# Editing a minibinder against a nuclear transport factor 2 family protein

The target is a nuclear transport factor 2 family protein from Nocardiaceae.

Target sequence: MEDRLAILELEGLYARFFDDHDGAAWAALFTSDGVYRSRERRSDLSTGTSVRGRESLHAFCNDAPYTGIHLMHLPQISIDGDRARSRVHMEWFGSFDTPGSSSKRLVGYYDVEYTRVGSTPVWQISDRVTTTFMAESRIVHGYVSGNGLDAADTRRM

Starting binder: GLEFIKELRKKMKKNPPKKQSDFYKMLIEEMEKSNPDLFLLQFSFLQNFQAQFSPDSAKNEGGKFDKKTLEKLDKFFDEEEKKYEELEKKQ

All structures and binding changes described here are computational predictions, not experimental observations.

## Variant 1

Problem: What happens when the binder changes F to Y at position 39, L to V at position 40 and Q to E at position 50, all in helix 3? F39 rests on target F96, K104 and A135 through S137, and L40 on target E40, T132 and A135. Q50 lies against target F60, A64 and Y66, hydrogen bonding to Y66 and the F60 backbone.

Solution: Predicted affinity falls sharply from the starting level. No reliable bound arrangement emerges, so contacts cannot show which edit is responsible.

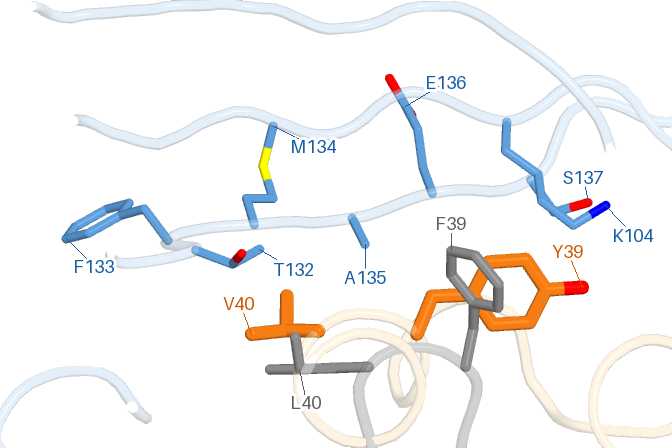
F to Y at position 39 and L to V at position 40 near target K104, T132 and A135, with old side chains gray, new ones orange and target residues blue. Throughout, dashed lines are the polar contacts of just the one model drawn; some don't hold up in repeat predictions, and the text doesn't count them.

## Variant 2

Problem: How does the binder fare with F to W at position 39, L to Y at position 41 and Q to W at position 50? F39 sits by target F96 and K104, L41 only grazes target E40, and Q50 bonds to target F60 and Y66.

Solution: Computed binding goes down steeply, and the binder's placement is uncertain. These larger rings may crowd the interface, though none is tested alone.

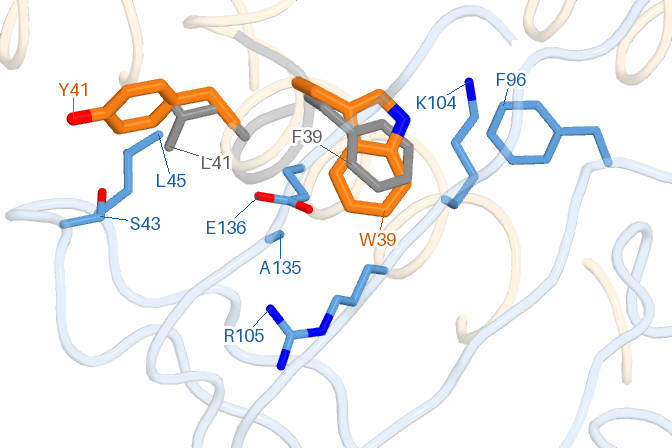
F to W at position 39 and L to Y at position 41, with target L45, F96 and K104.

## Variant 3

Problem: What follows from I to M at position 28, E to Q at position 32 and F to V at position 39? In binder helix 2, I28 touches target F96 and T98, while E32 touches F96, hydrogen bonds to target S101 and S102, and forms a salt bridge with target K104. Binder F39 also meets F96 and K104.

Solution: Predicted affinity falls a long way. M28 adds target P65, but Q32 trades its former bonds for one to the target P99 backbone, and V39 no longer reaches target F96 or E136. Losing the charge pair and the ring's broad surface probably both hurt.

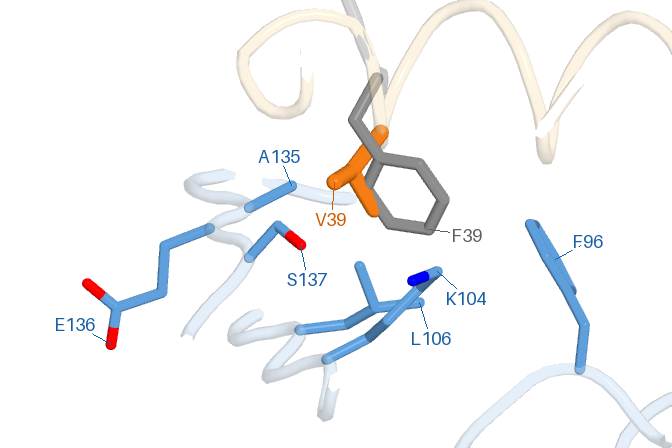
F to V at position 39, with target F96, K104 and A135.

## Variant 4

Problem: What about F to Y at position 43, L to N at position 46 and S to A at position 54? Along binder helix 3, F43 nestles against target Y66, F96 and L106, and L46 against target P65, Y66 and F96. S54 has no lasting partner.

Solution: Computed binding goes down heavily, with no dependable model of the complex. One possible reason is that the new hydroxyl and amide place polar groups against a largely hydrophobic patch.

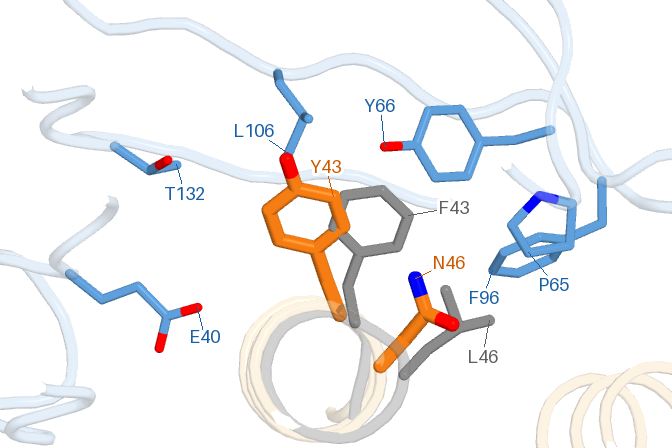
F to Y at position 43 and L to N at position 46, with target P65, Y66, F96 and L106.

## Variant 5

Problem: What is the effect of Q to G at position 47, S to F at position 54 and P to A at position 55? Binder Q47 hydrogen bonds to target Y66, S54 makes no consistent contact, and P55 brushes target A59 and D63.

Solution: There is a large fall in predicted affinity. F54 reaches target A59 and D63, but G47 and A55 hardly meet the target, and binder Q50 also loses its bond to Y66. Glycine may loosen the middle of helix 3.

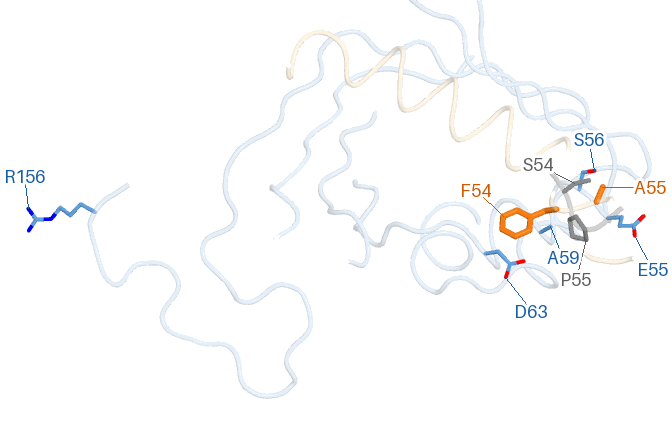
S to F at position 54 and P to A at position 55, with target S56, A59 and D63.

## Variant 6

Problem: How do F to Y at position 43 and K to A at position 83 affect the binder? F43 contacts target Y66, F96 and L106, and K83, in helix 4, leans on target T47.

Solution: Computed binding goes far down. Y43 keeps only L106, A83 skims T47, and binder Q47 loses its bond to target Y66. The hydroxyl may suit this hydrophobic patch poorly, although the edit at 83 could contribute.

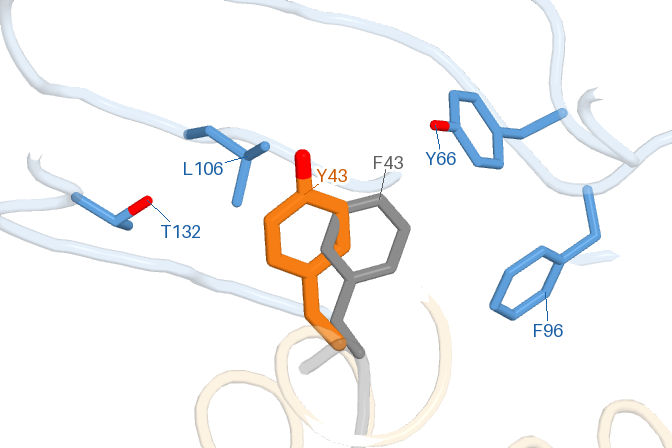
F to Y at position 43, with target Y66, F96 and L106.

## Variant 7

Problem: What comes of N to Y at position 48 and K to L at position 83? Binder N48 hydrogen bonds to the side chain and backbone of target T49, and K83 touches target T47.

Solution: Predicted affinity falls. Y48 only brushes target T47 through T49, and L83 grazes target L45 and S46. Giving up hydrogen bonds to this loop for so little packing is a plausible cause.

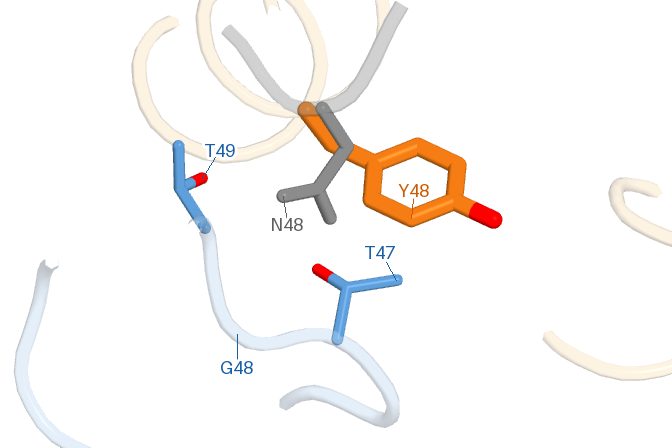
N to Y at position 48, with target T47, G48 and T49.

## Variant 8

Problem: What if the binder takes Y to W at position 24 and Q to I at position 50? Y24, in helix 2, rests on target P65, and Q50 both packs against and bonds to target F60 and Y66.

Solution: Computed binding goes down sharply. W24 retains P65, while I50 touches target F60, A64 and P65 but loses Y66 and the hydrogen bonds. A short, branched side chain may be a poor shape for reaching Y66.

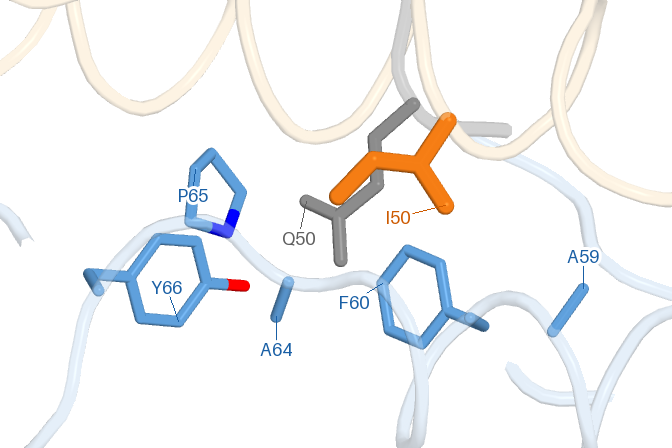
Q to I at position 50, with target F60, A64, P65 and Y66.

## Variant 9

Problem: What results from Y to H at position 24, I to P at position 28 and F to M at position 43? Binder Y24 meets target P65, I28 meets target F96 and T98, and F43 meets target Y66, F96 and L106.

Solution: Predicted affinity falls steeply, and the binder cannot be placed with confidence. Proline may disrupt helix 2, and methionine lacks a flat ring to lay against the aromatic patch.

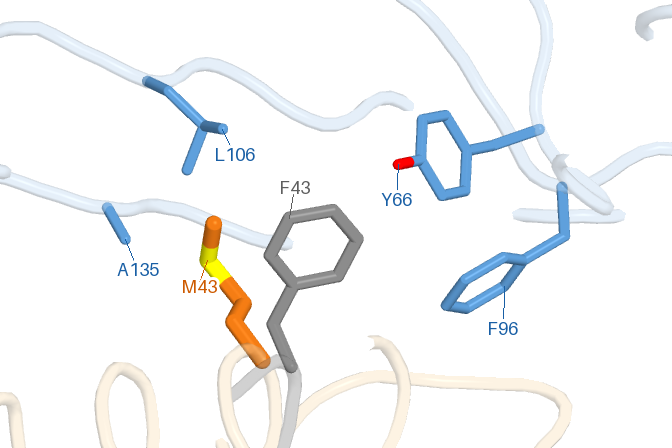
F to M at position 43, overlaid on the earlier design's pose, with target Y66, F96 and L106.

## Variant 10

Problem: How does the binder respond to I to F at position 28 and E to K at position 32? I28 lies on target F96 and T98, and E32 bonds to target S101, S102 and K104.

Solution: Computed binding goes down by a wide margin. F28 keeps those neighbours and adds target P65, but K32 merely brushes target P99 and G100. The charge reversal is the likelier cause, since target K104 would repel a lysine.

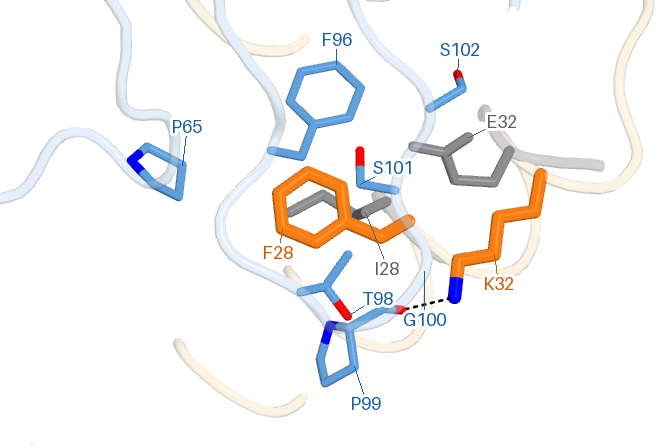
E to K at position 32 and I to F at position 28, with target P65, F96 and T98 through S102.

## Variant 11

Problem: What do Q to L at position 50 and A to S at position 51 do? Both original binder residues rest on target F60, and Q50 also engages target A64 and Y66.

Solution: Predicted affinity falls. L50 contacts target F60 and D63 through P65 but misses Y66 and makes no hydrogen bonds, while S51 touches F60 only lightly. A looser fit around these target rings may explain the drop.

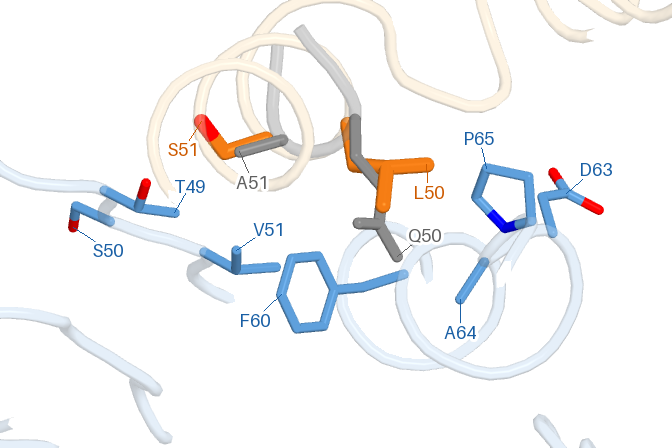
Q to L at position 50 and A to S at position 51, with target T49, F60, A64 and P65.

## Variant 12

Problem: What happens with L to K at position 40 and F to W at position 43? Binder L40 touches target E40, T132 and A135, and F43 touches target Y66, F96 and L106.

Solution: Computed binding goes up, and both edits carry forward in the best design so far. W43 keeps the old ring's partners and adds target W92. K40 still lies along target T132 and A135 and now hydrogen bonds to the T132 backbone. The larger ring probably fills the hydrophobic patch more fully, but either edit could supply the gain.

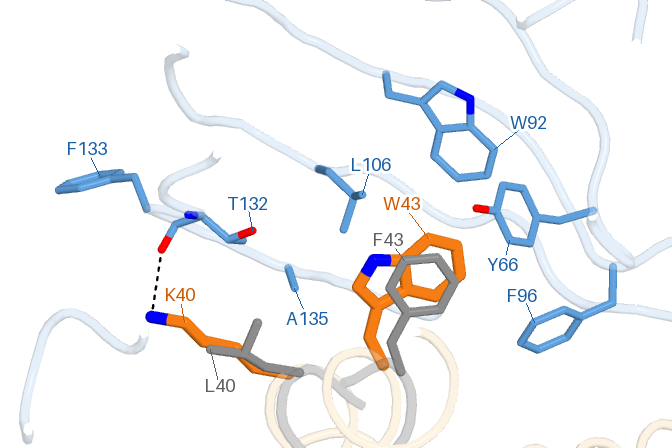
F to W at position 43 and L to K at position 40, with target Y66, W92, F96 and T132.

## Variant 13

Problem: What follows from adding I to L at position 28, Q to L at position 47 and Q to S at position 52? In the best design so far, I28 touches target P65 and F96, Q47 bonds to target Y66, and Q52 has no regular partner.

Solution: Predicted affinity rises, and all three edits join the best design so far. L28 adds target T98, and S52 hydrogen bonds to target T49 through backbone and side chain. L47 gives up the Y66 bond and makes only glancing contacts. Elsewhere, binder S54 settles on target S56 and F60, and binder S57 bonds to target D63, though binder N48 loses a bond to T49. Better seating of this end of helix 3 may outweigh the losses, but no edit is isolated.

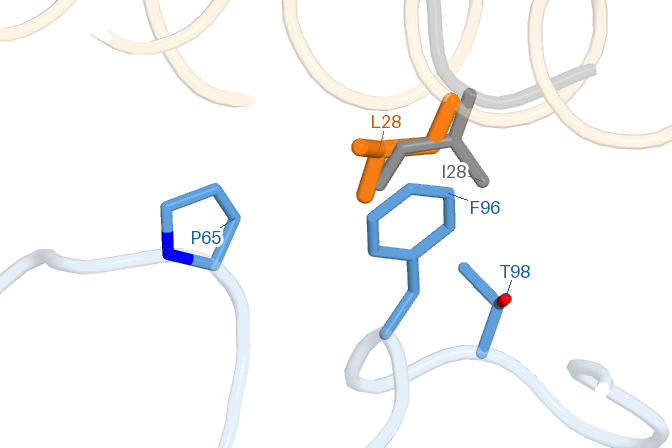
I to L at position 28, with target P65, F96 and T98.

## Variant 14

Problem: How does this design fare with N to D at position 35, Q to M at position 50 and P to A at position 55? Binder N35, in a loop, has no stable target contact, Q50 bonds to target F60 and Y66, and P55 skims target S56.

Solution: Computed binding is about unchanged, and the edits are not kept. D35 and A55 engage as little as their predecessors. M50 loses the hydrogen bonds but packs against target F60, A64, P65 and Y66, suggesting that an unbranched chain reaching Y66 can compensate.

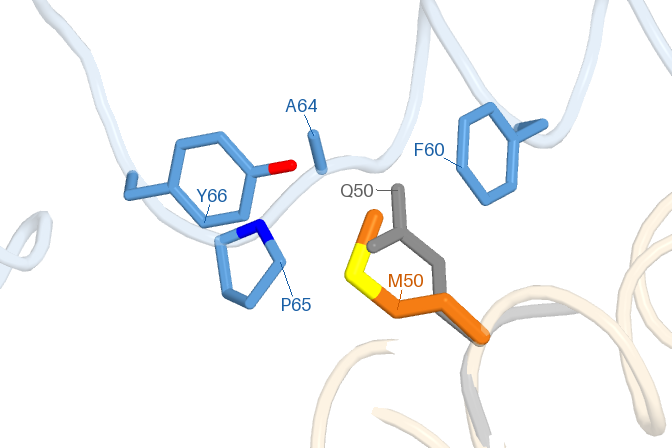
Q to M at position 50, with target F60, A64, P65 and Y66.

## Variant 15

Problem: What about E to F at position 32, L to M at position 46 and S to Q at position 52? Binder E32 bonds to target S101, S102 and K104, L46 rests on target Y66, and S52 bonds to target T49.

Solution: Predicted affinity falls far below that of the best design so far, and no trustworthy complex emerges. Phenylalanine cannot reproduce glutamate's polar bonds, a likely cost, though the other edits may matter too.

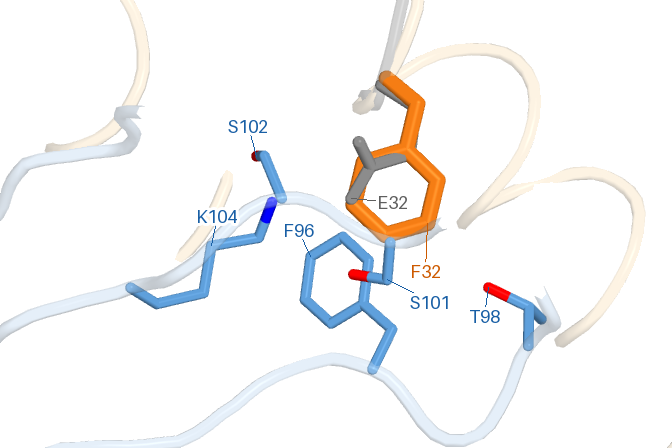
E to F at position 32, overlaid on the earlier design's pose, with target S101, S102 and K104.

## Variant 16

Problem: What comes of L to Y at position 28, E to R at position 32 and K to E at position 90? Binder L28 touches target P65, F96 and T98. E32 forms a salt bridge with target K104, as does K90, in helix 4, with target D44.

Solution: Computed binding goes down greatly, leaving the bound arrangement unresolved. Both reversals would set like charges face to face, which may explain the loss.

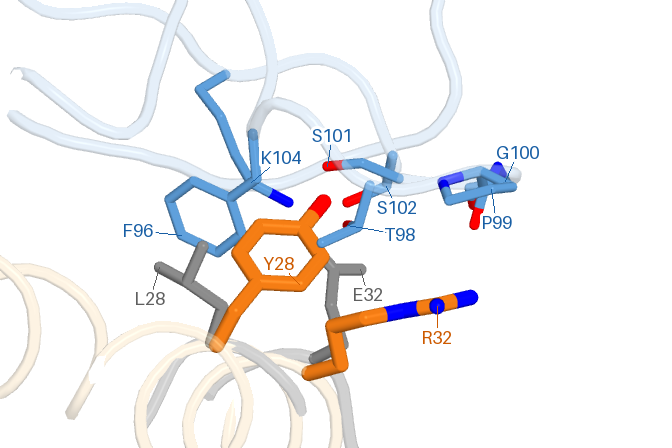
E to R at position 32 and L to Y at position 28, overlaid on the earlier design's pose, with target F96, T98, S102 and K104.

## What the target wants from a binder

The best design overall is variant 13, which carries L28, K40, W43, L47 and S52. Its predicted affinity exceeds that of the starting binder, and its interface is modelled with confidence.

Final binder: GLEFIKELRKKMKKNPPKKQSDFYKMLLEEMEKSNPDLFKLQWSFLLNFQASFSPDSAKNEGGKFDKKTLEKLDKFFDEEEKKYEELEKKQ

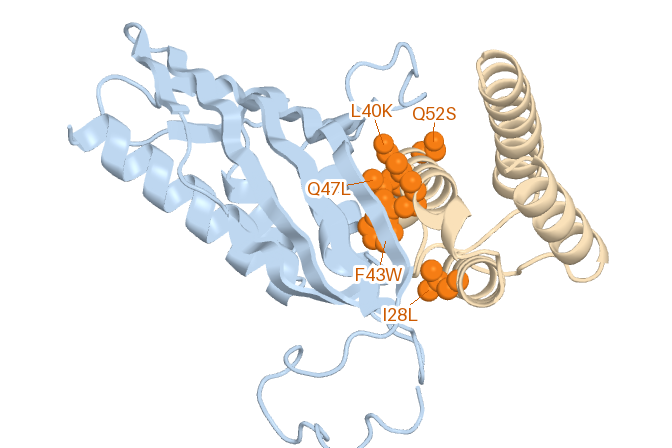
The whole final complex, with the target pale blue, the binder pale orange and side chains that differ from the start as orange spheres.

The predictions favor a hydrophobic centre. Binder position 43 suits a large aromatic ring, with tryptophan spanning target Y66, W92, F96 and L106. Binder Y24, L28, M31 and L46 extend the cover across target P65, Y66 and F96, while binder F39 lies over target K104 and A135 through S137. Position 50 appears to need a long, unbranched side chain, glutamine or methionine, that reaches both target F60 and Y66.

Around that centre, they favor matched polar groups: glutamate at 32 for target S101, S102 and K104, lysine at 40 for the target backbone (at F133 in the final model), serine at 52 for target T49, and lysine at 90 for target D44.

They disfavor variants that remove the negative charge at 32, put tyrosine at 43, place branched, bulky or acidic residues at 50, or introduce proline at 28 or glycine at 47 within the contacting helices. Because every variant combines edits, each of these preferences is an inference.